Engineer: Which surface of the target does the binder cover?

Analyst: It covers the beta sheet of bacterial small ribosomal subunit protein bS6, along with neighbouring loops and an acidic helix near the C terminus. All structures and outcomes here come from a prediction model, and real binding may differ.

Engineer: The target sequence is: MTKYEGMLIARQDLGQSQVNDIVASLSEAIKKEGGEVVSVDNWGLKNLAYRIKKNRKGYYVVLNISAPANAIFEYERLARLNEDIIRFMTVKVEEFSSKKEEKAAEEQA

The starting nanobody is: QLQLVESGGGLVQAGGSMRLSCAASRNTRHYLVGWHRQAPGKQRELVAKISWLSADYADSVKGRFTISRDNTKNTVYLQMNSLKVEDTAVYYCAAEHLNRGAERWGQGTQVTVSS

Numbering is sequential along each chain and follows no antibody scheme. In the binder's CDR2, L53 rests against target I9 and R87, with a backbone hydrogen bond to R87. How would L53->A change engagement?

Analyst: It strengthens predicted engagement and becomes the reference, the best design so far, on which variants are built and judged. A53 keeps the backbone bond and meets target Y50. Binder L32 and K49 gain contacts with target A49, and binder S51 bonds to Y50. The smaller side chain probably lets CDR2 settle against that loop.

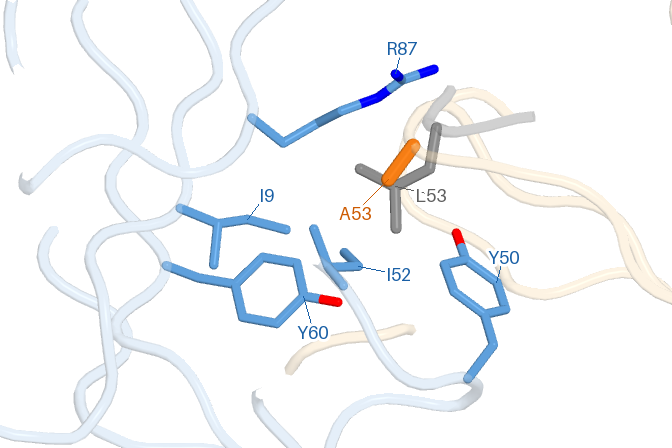
L53->A near target I9, Y50 and R87, with the old side chain gray, the new one orange and target residues blue. Throughout, dashed lines are the polar contacts of just the one model drawn; the text goes by what most predictions agree on, which may be fewer bonds.

Engineer: Binder S51 now hydrogen-bonds to target Y50. Does S51->D make a weaker binder?

Analyst: Not weaker, just about equivalent in the prediction, so the reference stays. D51 keeps that bond and forms a salt bridge with target R87, but binder A53 loses its bond to R87. These effects may cancel.

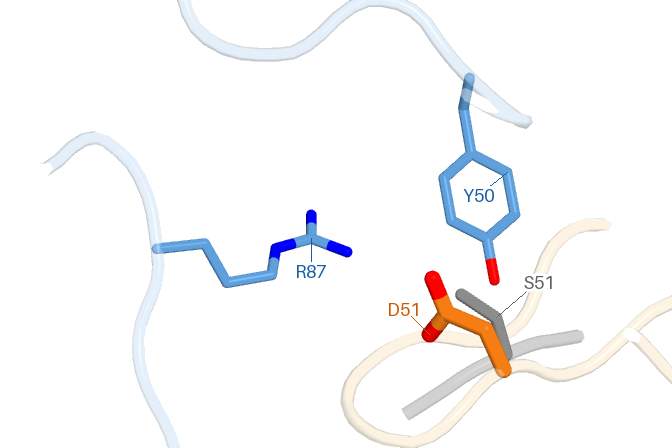
S51->D beside target Y50 and R87.

Engineer: Binder S54 lies against target Y50 and bonds to it through the backbone. Does the S54->G variant bind less or more avidly than the reference?

Analyst: More avidly, by prediction, and it becomes the reference. The backbone bond survives, and binder A53 gains one to Y50 while S51 loses its own bond. Glycine may permit a backbone shape that suits this surface.

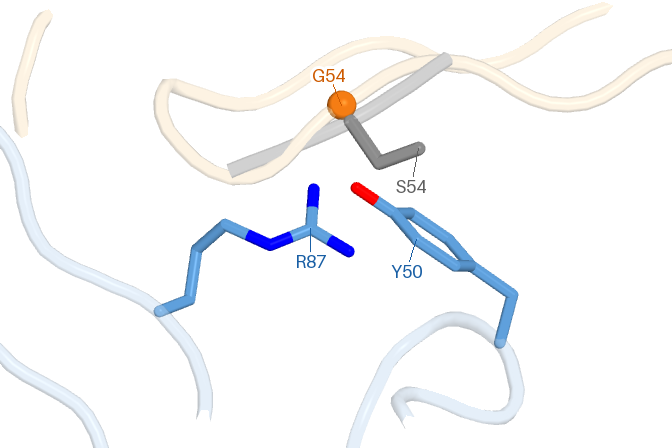
S54->G with target Y50 and R87.

Engineer: Binder G54 has only that backbone bond to target Y50. What does G54->R do to affinity?

Analyst: It reduces predicted affinity. R54 touches target Y50 and I52 but brings its positive charge near target R87, and binder W52 loses contact with target L8 and R87. Repulsion and lost backbone freedom could both contribute.

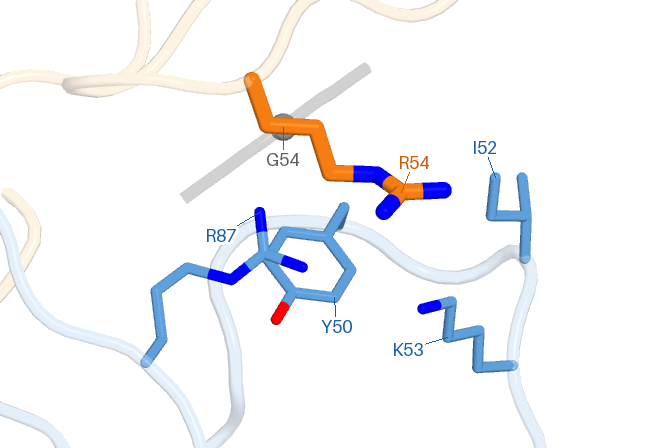
G54->R among target Y50, I52, K53 and R87.

Engineer: In CDR1, binder Y31 only grazes target E106. Is Y31->R neutral for binding?

Analyst: No, it is predicted to be very detrimental. No reliable bound arrangement emerges, and the tyrosine's slight contact does not explain so large a loss.

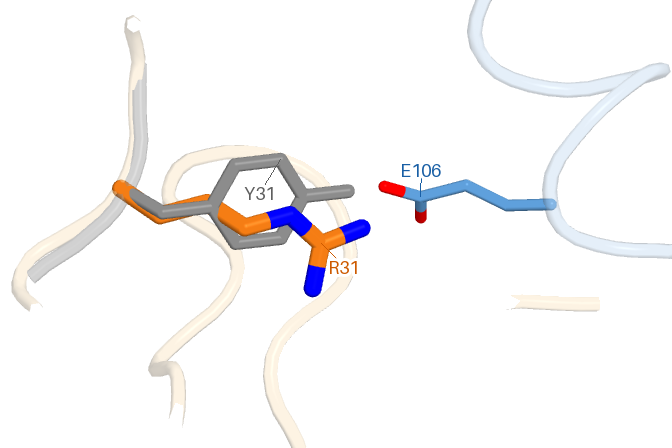
Y31->R laid onto the earlier design's pose, near target E106.

Engineer: Binder R29 lies against target E5 and forms a salt bridge with it. How would R29->H change engagement?

Analyst: It weakens modelled engagement. H29 touches target V91 instead, probably because the shorter, mostly uncharged histidine cannot replace the pairing with E5.

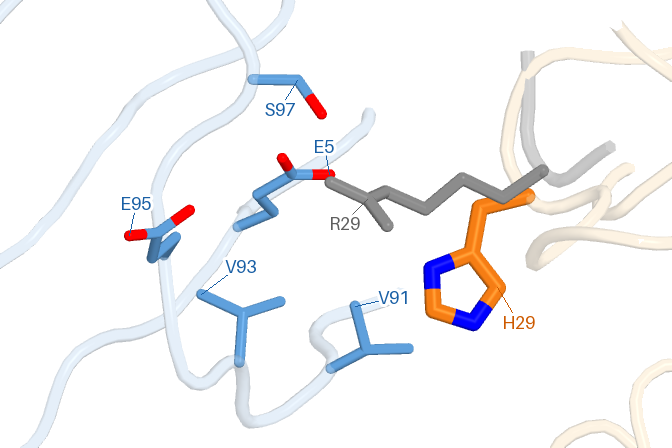
R29->H near target E5 and V91.

Engineer: Binder W52 nestles among target M7, L8, I9, Y60, R87, F88 and M89. Does W52->V make a weaker binder?

Analyst: Yes, it is expected to be far weaker, and the binder cannot be placed with confidence. Valine is probably too small to cover this broad, largely hydrophobic patch.

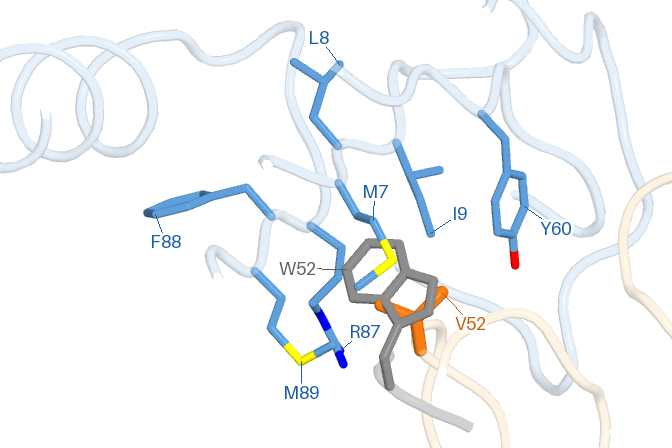
W52->V among target M7, I9, Y60, R87 and M89.

Engineer: Binder H30 touches target E5 and W43 and hydrogen-bonds to E5 and E102. Does the H30->Y variant bind less or more avidly?

Analyst: Far less avidly, as computed. Y30 keeps E5 and W43 and reaches target M7 and V62, but loses the E102 bond. Binder H97 and R100 also lose links to target E102 and E106, respectively. The larger ring may disturb the fit against the acidic helix.

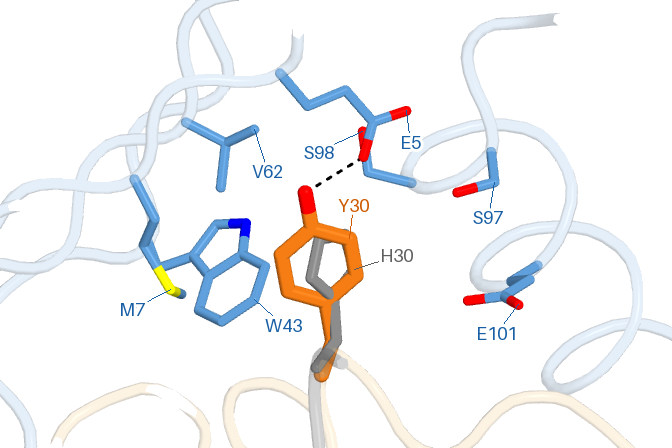
H30->Y with target E5, M7, W43 and V62.

Engineer: Returning to binder G54 and its backbone bond to target Y50, what does G54->A do to affinity?

Analyst: It sharply reduces predicted affinity, leaving no dependable pose. Glycine beats serine, arginine and alanine, which suggests that backbone geometry matters. Size alone cannot explain why alanine fares worse than arginine.

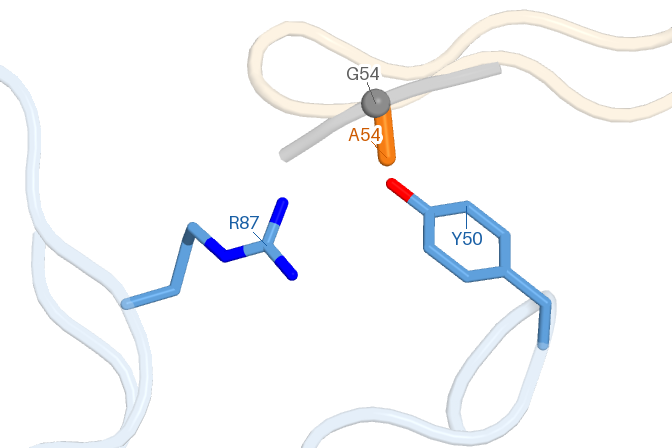
G54->A laid onto the earlier design's pose, beside target Y50 and R87.

Engineer: In CDR3, binder R100 forms salt bridges with target E102 and E106 and leans on E106. Is R100->H neutral?

Analyst: No, it is predicted to be beneficial, and this variant becomes the reference. H100 still rests on E106, without either salt bridge. The contacts do not explain the gain, though a compact ring may cost less to hold in place than a flexible arginine.

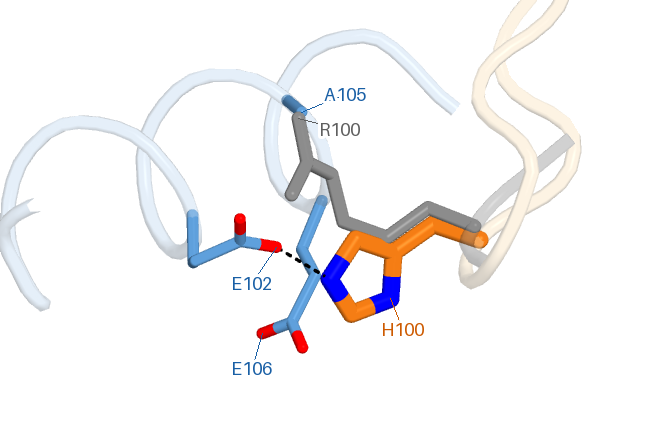
R100->H beside target E102, A105 and E106.

Engineer: Binder R104 has no consistent target contact. How would R104->W change engagement?

Analyst: It leaves predicted engagement about unchanged, so R104 stays. W104 meets target E106, but that contact appears to add little.

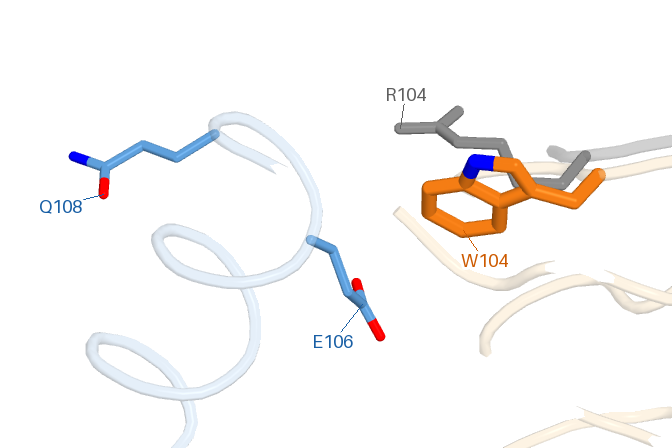
R104->W near target E106 and Q108.

Engineer: Binder N99 touches target W43 and bonds to target K46 through both backbone and side chain. Does N99->F make a weaker binder?

Analyst: Yes, far weaker in the prediction. F99 keeps W43 and the backbone bond and adds target Y60 and V62, but loses the side-chain bond. Binder H30, K49 and D56 lose packing against target W43, A49 and Y50, respectively. The bulky ring probably unsettles the wider interface.

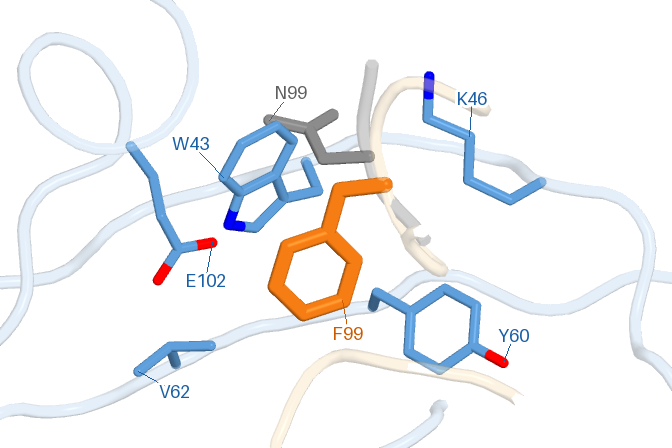
N99->F among target W43, K46, Y60 and V62.

Engineer: Binder R104 still lacks a steady partner. Does the R104->Y variant bind less or more avidly?

Analyst: About equally, by prediction, and the reference stands. Y104 touches target Q108. Neither aromatic substitution makes a clear difference, suggesting a peripheral position.

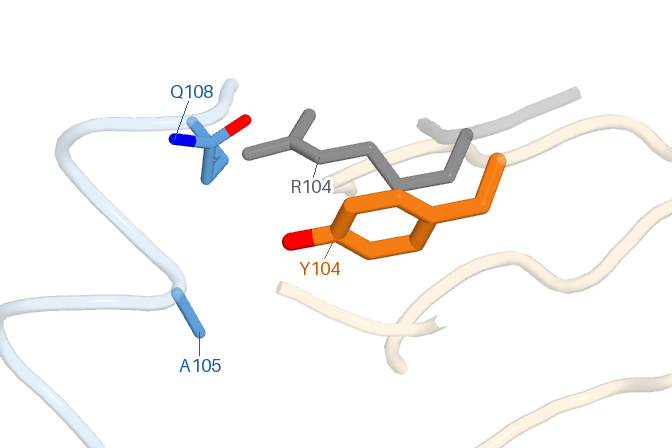
R104->Y near target A105 and Q108.

Engineer: Binder H97 sits against target W43. What does H97->K do to affinity?

Analyst: It greatly reduces expected affinity, and the binder's placement becomes uncertain. A flexible, charged lysine probably cannot reproduce the ring's fit against tryptophan, even with acidic residues nearby.

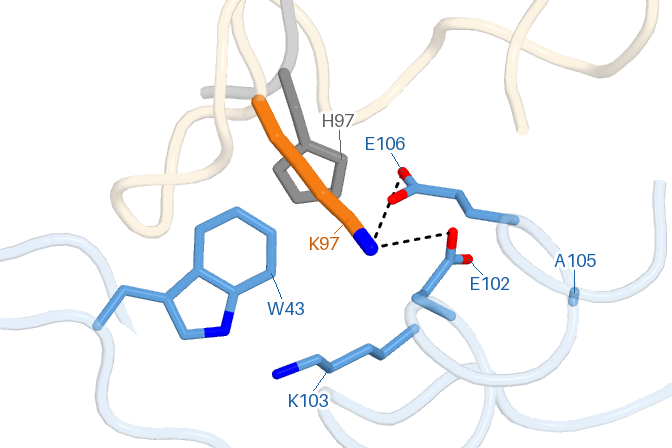
H97->K with target W43, E102 and E106.

Engineer: Binder S51 now only brushes target Y50. Is S51->V neutral?

Analyst: No, it is computed to be strongly detrimental. V51 scarcely reaches target A49, binder H97 loses target W43, and binder Q1 meets target Q108. Since aspartate is tolerated in an earlier reference, this site may prefer a polar residue or resist valine's branching near the backbone.

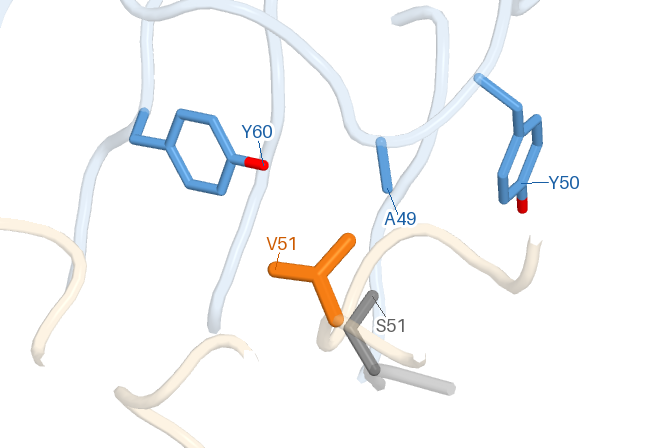
S51->V near target A49, Y50 and Y60.

Engineer: Binder R29 retains its salt bridge to target E5. How would R29->E change engagement?

Analyst: It weakens predicted engagement severely, with no trustworthy pose. Glutamate would probably repel E5, which fits the order here: positive arginine, then mostly neutral histidine, then negative glutamate.

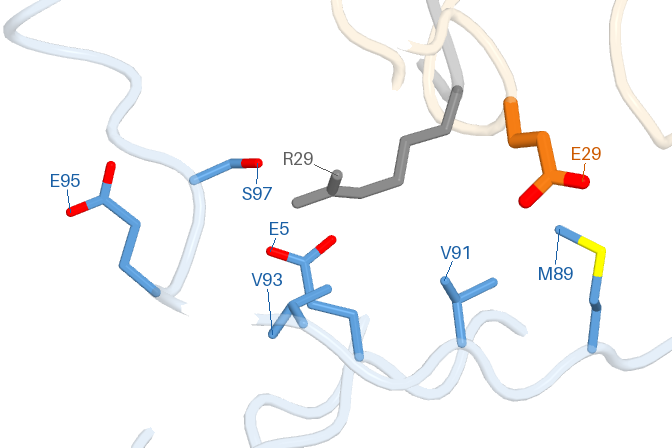
R29->E near target E5, V91 and E95.

Engineer: Binder W52 covers the patch around target M7, I9 and F88. Does W52->F make a weaker binder?

Analyst: Yes, weaker as modelled, though the loss is smaller than with valine. F52 keeps most partners and gains a backbone bond to target R87, while binder H30 picks up M7. Contact with F88 disappears, however, and the smaller ring probably fills the patch less completely.

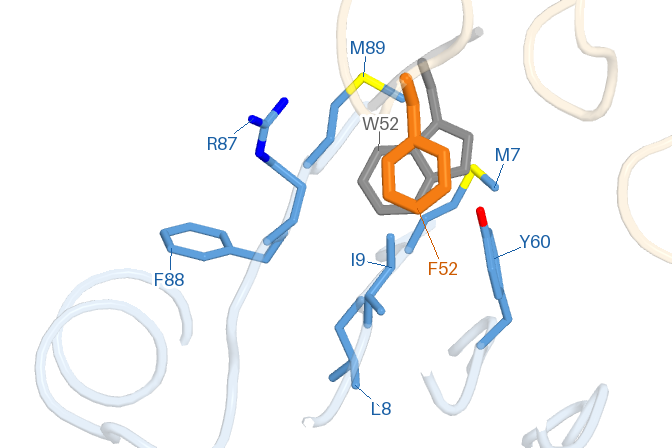
W52->F among target M7, I9, R87, F88 and M89.

Engineer: Which design is best overall?

Analyst: L53->A + S54->G + R100->H, which is predicted to bind far better than the start, with moderate confidence in its interface. Its sequence is: QLQLVESGGGLVQAGGSMRLSCAASRNTRHYLVGWHRQAPGKQRELVAKISWAGADYADSVKGRFTISRDNTKNTVYLQMNSLKVEDTAVYYCAAEHLNHGAERWGQGTQVTVSS

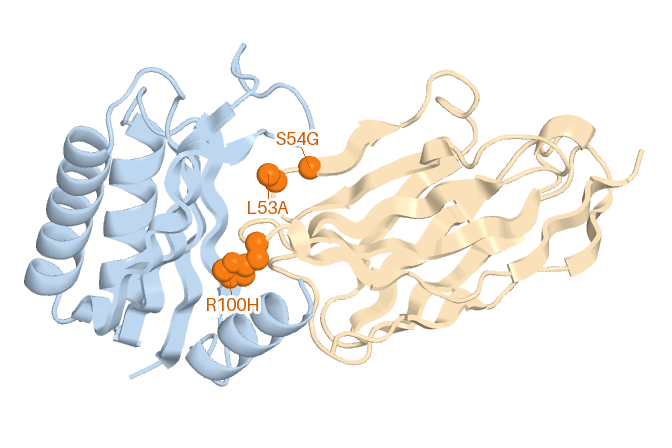
The whole final complex, with the target pale blue, the binder pale orange and side chains that differ from the start as orange spheres.

Engineer: What does this target want from a binder?

Analyst: The predictions favor a large aromatic at binder position 52, best served by tryptophan, on the sheet around target M7, I9 and M89. Beside it they favor a small polar residue at 51, alanine at 53 and glycine at 54, with backbone bonds to target R87 and Y50.

Target E5 is best met by positive binder R29 and hydrogen-bonding H30. Binder H30, H97, L98 and N99 gather around target W43, with N99 also bonding to target K46. Binder H100 is preferred to arginine against the acidic helix, Y31 is worth keeping despite its slight contact, and position 104 is tolerant.

On the binder, the predictions argue against shrinking 52, adding a side chain at 54, putting valine at 51, removing or reversing the charge at 29, placing bulkier rings at 30 or 99, and introducing positive charge at 31 or 97.